# Mutating a nanobody against a DUF1365 protein

The target is a DUF1365 domain-containing protein from Hyphomicrobiales, possibly a single domain of it: MGYWPEHIIEGERLDLSHVEPFQLNCYVKNLDRTLCLDVVFSNHCFTEAFKEGEHAPALKIMDGSSPRAFDRRRYALSAHLPGLVRSLPGAAVWQTPTERNYMYFMALIDGSGRDYQMFFHLKKEKGSADLRLRVESAYSVERAGALIKSSTKVRFPVLCQKVFQNQLLRFHTKR

The starting nanobody, numbered sequentially along its chain: DVQLQASGGGSVQAGGSLRLSCVASQNLNDDAFWGWYRQVPGSQRERVALIAFDEPFYAGSVEGRFTISRDNAKNSIYLQMNNLKPEDSAVYYCRAVVIRSYWGQGTQVTVSS

Backbone model:
Amino acid sequence: MGYWPEHIIEGERLDLSHVEPFQLNCYVKNLDRTLCLDVVFSNHCFTEAFKEGEHAPALKIMDGSSPRAFDRRRYALSAHLPGLVRSLPGAAVWQTPTERNYMYFMALIDGSGRDYQMFFHLKKEKGSADLRLRVESAYSVERAGALIKSSTKVRFPVLCQKVFQNQLLRFHTKR
Amino acid sequence: DVQLQASGGGSVQAGGSLRLSCVASQNLNDDAFWGWYRQVPGSQRERVALIAFDEPFYAGSVEGRFTISRDNAKNSIYLQMNNLKPEDSAVYYCRAVVIRSYWGQGTQVTVSS
Repeated sequence: MGYWPEHIIEGERLDLSHVEPFQLNCYVKNLDRTLCLDVVFSNHCFTEAFKEGEHAPALKIMDGSSPRAFDRRRYALSAHLPGLVRSLPGAAVWQTPTERNYMYFMALIDGSGRDYQMFFHLKKEKGSADLRLRVESAYSVERAGALIKSSTKVRFPVLCQKVFQNQLLRFHTKR
Repeated sequence: DVQLQASGGGSVQAGGSLRLSCVASQNLNDDAFWGWYRQVPGSQRERVALIAFDEPFYAGSVEGRFTISRDNAKNSIYLQMNNLKPEDSAVYYCRAVVIRSYWGQGTQVTVSS
């Protein structure tokens, strides 16, 4: 039994094998320690909000009690998500200016000038992993530069350190 | 029903090149994503490369040496493999995903030292 429930879209079983949960290791120099992250994905990575009259009922996928609609473009682009997540230990990420819950994003710029942005939360985990990374959404945008300019940049291992030490849970508003 | 035919495998000396091809039996729309996977007997199948909307992604072990490309007019994807190493020896499978996965039958790549 996999993480995802079975979904039938247009008479076919939806293949979600590329977004099954996995573990990611991230070396954190200041801790001299490799942290283990449990990575999970939201179904928002391949859905959008369901709209009555616009979306066929056959496209419906539930997010708890909230209806979502399967979105083919988001789904196809979600093929990039495991690779983006695995690249995080060597990357910088940005904290959005409008989020208080430690929303972060990474961007992949395509050859056409469009950006694919992956948004995630990171929290300390009490189980077998040190941290939990949840990819909350991902989608293509025409102009990512404005969001980057209004966001705070941080190296991903430094972010992991701060979350592991409970620093971000206290909302450091002066930084 | 969609069928994928993989070809282009063979034997080559280390440092050599091969080009794999995968042809779909019908036109898949631009929303499909494609991939190349490889498997050595006794191991799990591993992802080598993916392409969606002409954006490629590579496994770290092949980055800089392999290039995935797509030709929608020919319903095909390709894997250009340069600077081949013995550890690249495997059966290579192509995959296309629209809603469900479609797999090719595999093509053997053997790299001699």

Every structure and outcome here is a model's prediction, and none has been checked by experiment.

Step 1. F57E ranks far worse than the starting design, which remains the incumbent. The nanobody's F57, in CDR2, rests against G83 in a helical part of the target. Glutamate trades that flat, nonpolar ring for a charge, and the model can no longer place the nanobody with confidence. Lost packing may contribute, at least with these neighboring residues.

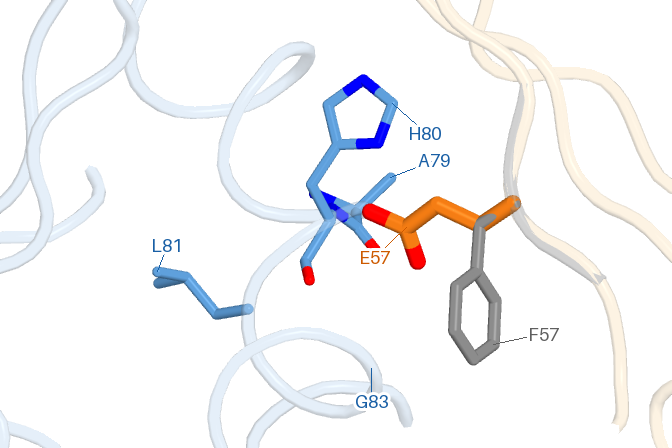
F57E laid onto the earlier pose near target A79, H80 and G83, with the old side chain gray, the new one orange and the target's residues blue. Each close-up shows one of several predicted models, with close polar atoms joined by dashes; only those that persist from model to model count as bonds in the text.

Step 2. With F33N + R100Q, predicted binding is much weaker. In the incumbent, F33 of CDR1 lies against the target's H18, Y75, A76 and A79, while R100 of CDR3 forms a salt bridge with the target's E12. The two amides remove a large hydrophobic surface and a positive charge at once. No reliable pose emerges, and either loss could be responsible.

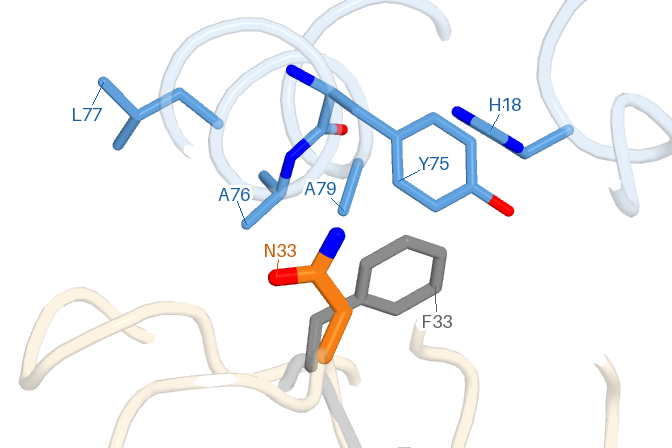
F33N overlaid on the earlier pose, beside target H18, Y75, A76 and A79.

Step 3. D31N + F33R + R100E comes out far behind in the prediction. The nanobody loses the acid that sits against the target's R72, gains a charge facing the largely nonpolar Y75, A76 and A79, and presents a glutamate to the target's E12. Each change looks unfavorable, but the pose is too uncertain to show which matters most.

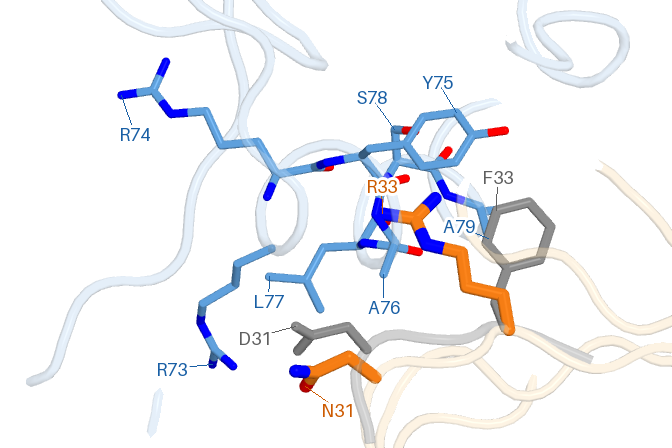
F33R and D31N superimposed on the earlier pose, near target R73, Y75, A76 and A79.

Step 4. Computed binding drops sharply with E55D + I99D, and the docking becomes uncertain. The nanobody's E55 touches the target's H80 and hydrogen-bonds to it through the backbone. I99, in CDR3, nestles among target I9, E12, L14, F70 and R72, with its backbone bonded to D15 and Y75. Putting aspartate in this partly hydrophobic site, close to the target's own acids, seems the likelier problem, though shortening E55 may add to it.

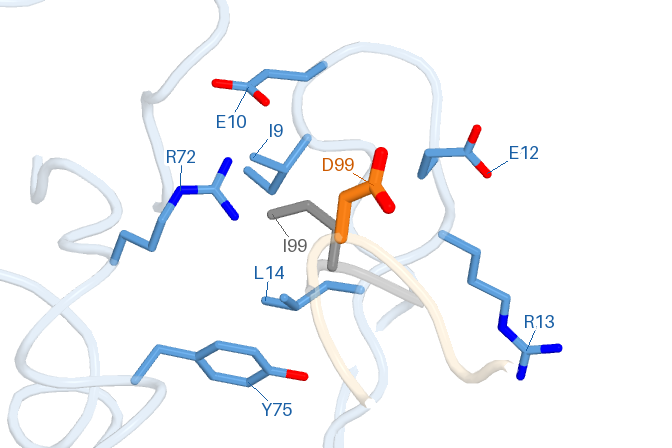
I99D placed on the earlier pose, among target I9, E12, L14, R72 and Y75.

Step 5. F33L + F57H + R95K ranks much worse, leaving the starting design in place. The nanobody's R95, in CDR3, makes a salt bridge with target D15 and a hydrogen bond to S17. Lysine keeps the charge but lacks arginine's broad hydrogen-bonding tip, while leucine and histidine only partly mimic the phenylalanines. Together, these fairly conservative swaps leave no trustworthy pose.

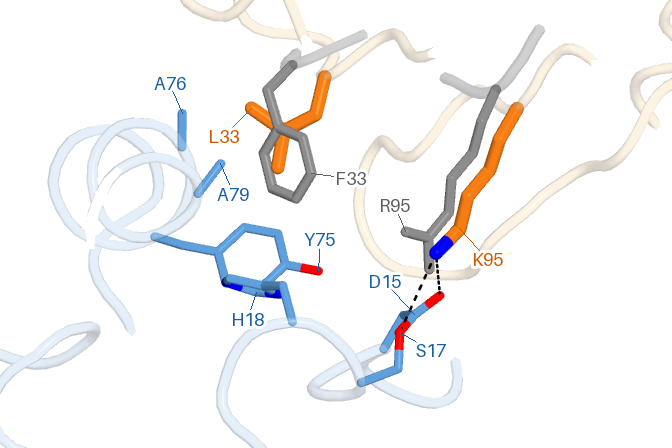
F33L and R95K, with target D15, S17, H18, Y75, A76 and A79.

Step 6. F53L is predicted to strengthen binding and becomes the incumbent. Like the phenylalanine before it, the CDR2 leucine sits against R73, A76 and L77 on the target's helix. The partners are unchanged, so they do not explain the gain. A smaller, more flexible hydrophobic side chain may simply fit better.

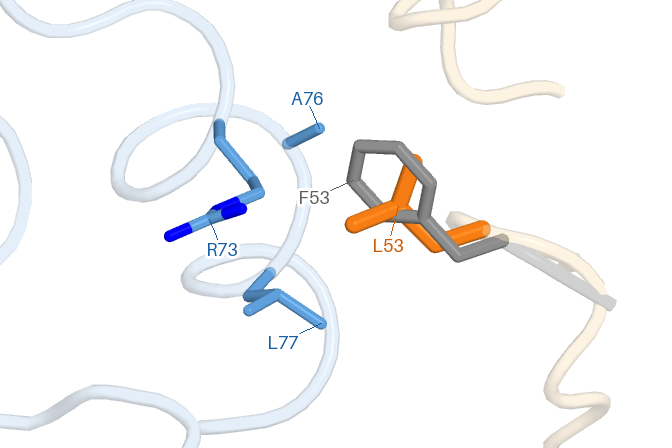
F53L beside target R73, A76 and L77.

Step 7. V97R sends computed binding far down. The valine in CDR3 leans on the target's Y75. Arginine keeps that contact, reaches D15 and hydrogen-bonds to H18, and the nanobody's D31 gains a salt bridge with target R72. However, the nanobody's F33 pulls away from H18, Y75 and A76. The long side chain probably crowds it out, at a cost the new polar contacts do not repay.

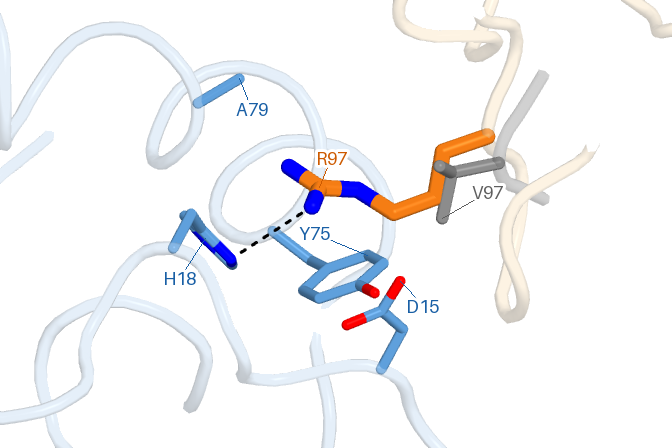
V97R with target D15, H18, Y75 and A79.

Step 8. P56L + V98L ranks worse than the incumbent. Both nanobody positions are peripheral: residue 56 grazes target H80, and as leucine also I109, while residue 98 only brushes R72 and Y75 in either form. Meanwhile, the nanobody's E55 loses its backbone hydrogen bond to H80. Replacing the rigid proline may shift CDR2, although the two mutations cannot be separated.

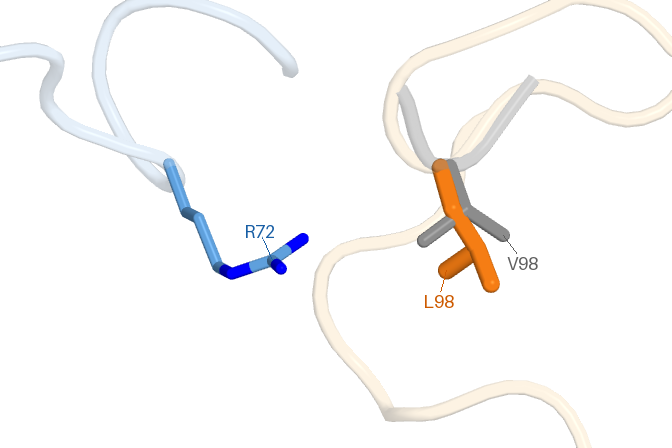
V98L next to target R72.

Step 9. D31E + F57E comes out ahead in the prediction, and both mutations carry forward. The nanobody's E57 gives up the contact with target G83 and hydrogen-bonds to H80 instead. At position 31, the aspartate's packing on R72 gives way to glancing contacts with target R72, R73 and A76. F57E alone did very badly in step 1, so its effect evidently depends on context, here L53 and E31. The contacts do not reveal which of them makes the difference.

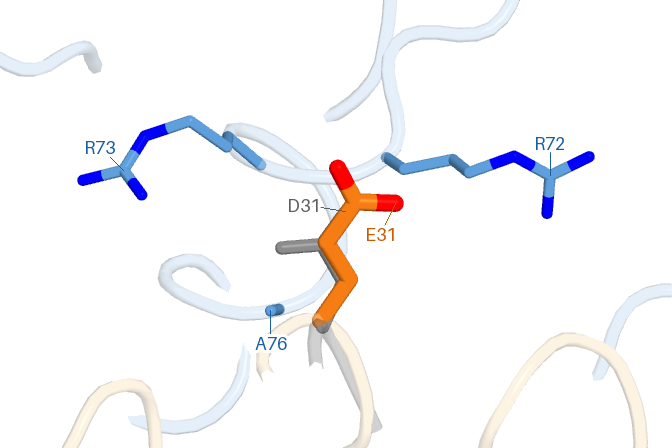
D31E near target R72, R73 and A76.

Step 10. Predicted binding is far weaker for E57P + S101R, with no dependable pose. Proline cannot reproduce the hydrogen bond from the nanobody's E57 to target H80, and it constrains the backbone. In CDR3, S101 hydrogen-bonds to target D15. Arginine would complement that acid in charge, but may be too bulky for the serine's place.

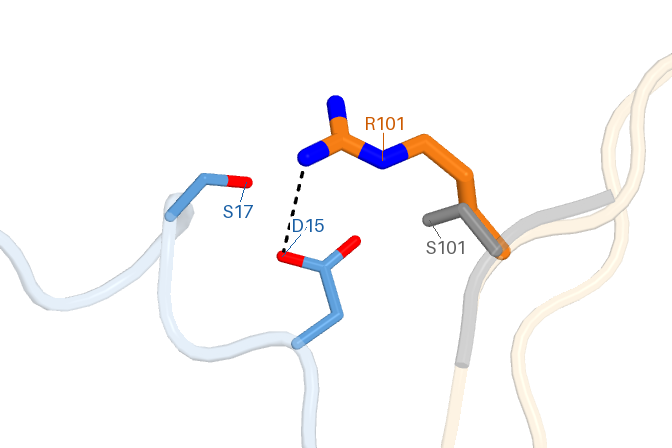
S101R with target D15 and S17.

Step 11. E31K + L53I ranks about the same, so the incumbent stays. The nanobody's K31 settles against target R72 despite their like charges. I53 still covers target A76 and L77, but loses leucine's contact with R73 and its backbone hydrogen bond to G111. Either both positions tolerate these changes or their effects cancel.

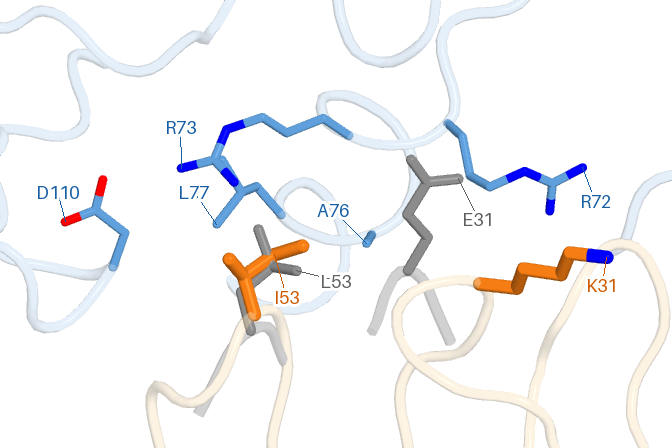
L53I and E31K, with target R72, R73, A76 and L77.

Step 12. F33Y + V97Y is predicted to weaken binding greatly, and the model settles on no clear pose. Both nanobody residues touch the target's Y75, and both grow, one by a hydroxyl and the other by an aromatic ring. Crowding would be consistent with step 7, though neither tyrosine is tested alone.

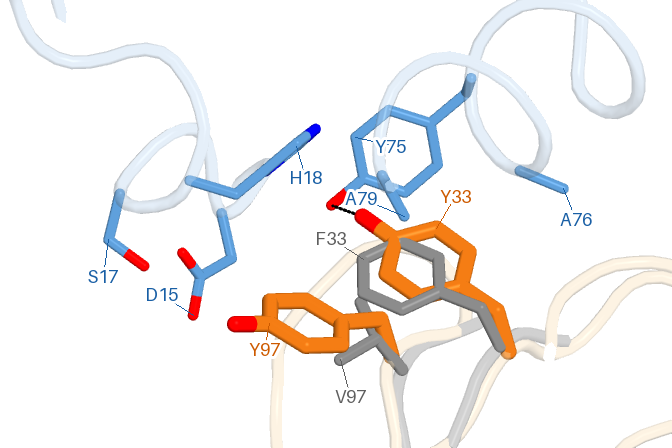
F33Y and V97Y, near target H18, Y75, A76 and A79.

Step 13. A52H + R95Y + R100K falls far behind in the prediction. The nanobody's small A52 sits against target H80, where a histidine may not fit. Tyrosine removes the charge that R95 offers target D15, while lysine retains a positive charge near target E12. The resulting pose is unreliable, so the blame cannot be divided.

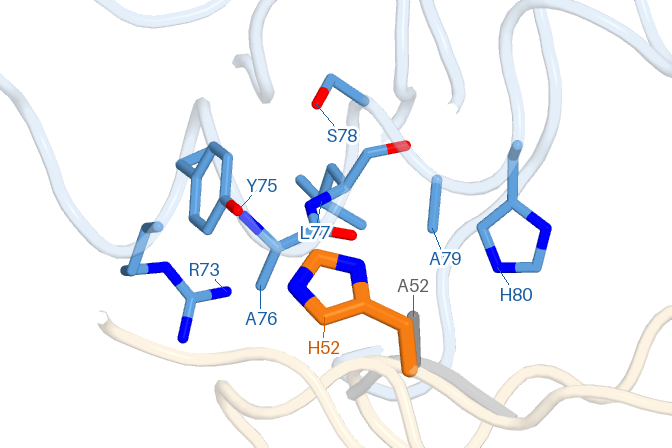
A52H mapped onto the earlier pose, near target A76, A79 and H80.

Step 14. Computed binding goes up with N29G + D54G + V97T, making this the incumbent. The nanobody's residue 29 has no lasting target contact before or after. D54 only skims target G111, whereas G54 makes a backbone hydrogen bond to H80 as E55 loses its own, perhaps because glycine lets CDR2 bend differently. T97, similar in shape to valine, stays against target Y75, though the nanobody's F33 lets go of H18. No single mutation can claim the gain.

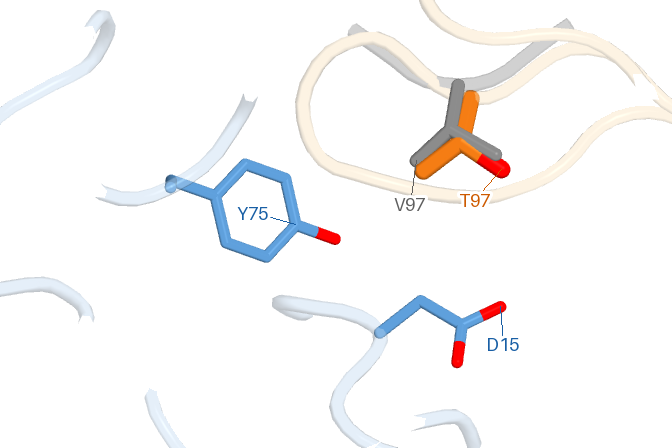
V97T with target D15 and Y75.

Step 15. L53I + P56F ranks worse and is not kept. Isoleucine again loses touch with target R73, and residue 56 exchanges a faint contact with I109 for one with H80. Nearby, the nanobody's R47 bonds to the backbone of target A79, L50 meets H80, and A52 makes a backbone bond to H80. But the nanobody's G54 loses its bond to H80, and E31 loses the salt bridge it makes with R73 in the incumbent. This rearrangement appears to cost more than it returns.

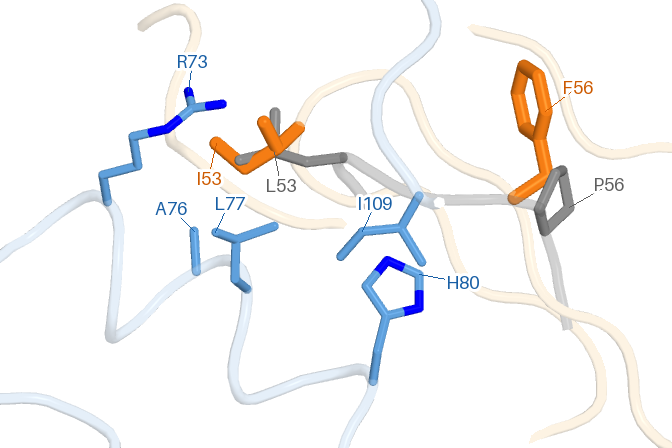
L53I and P56F, with target R73, A76, L77, H80 and I109.

The best design overall comes from step 14 and carries N29G + D31E + F53L + D54G + F57E + V97T. It ranks far better than the start, with a confidently predicted interface: DVQLQASGGGSVQAGGSLRLSCVASQNLGDEAFWGWYRQVPGSQRERVALIALGEPEYAGSVEGRFTISRDNAKNSIYLQMNNLKPEDSAVYYCRATVIRSYWGQGTQVTVSS

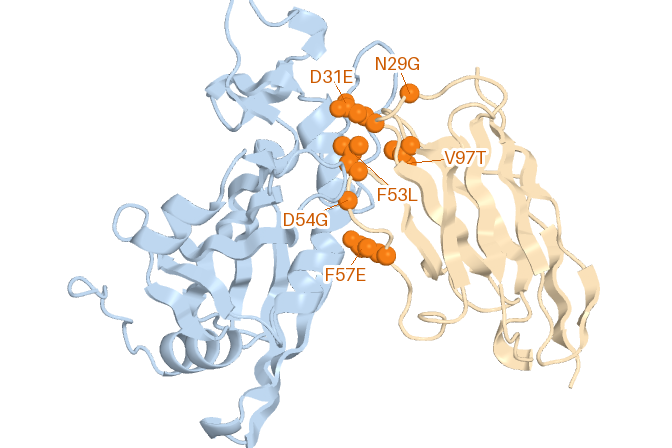
The final complex, with the target pale blue, the nanobody pale orange and the side chains that differ from the start as orange spheres.

Against this target, the predictions favor hydrophobic cover for the helix and polar partners around it. On the nanobody, that means phenylalanine at 33 over target Y75, A76 and A79, leucine at 50 on A79, and leucine at 53 along R73, A76 and L77. Position 97 suits a compact valine or threonine against Y75. Target H80 is met by small A52, the G54 backbone and E57, although that glutamate is favored only in company with L53 and E31. The nanobody's E31 pairs with target R73, but its charge seems negotiable.

For the target's loop from I9 to S17, the favored CDR3 keeps hydrophobic I99 against I9 and L14, R95 bonded to D15 and S17, R100 beside E12, and small, polar S101 at D15.

The clearest thing to avoid is a long side chain such as arginine at nanobody position 97. The predictions also disfavor designs that replace F33, P56, R95 or R100, put an acid at 99, or add bulk at 52 or 101. Those warnings are less certain, since each comes from mutations made in combination.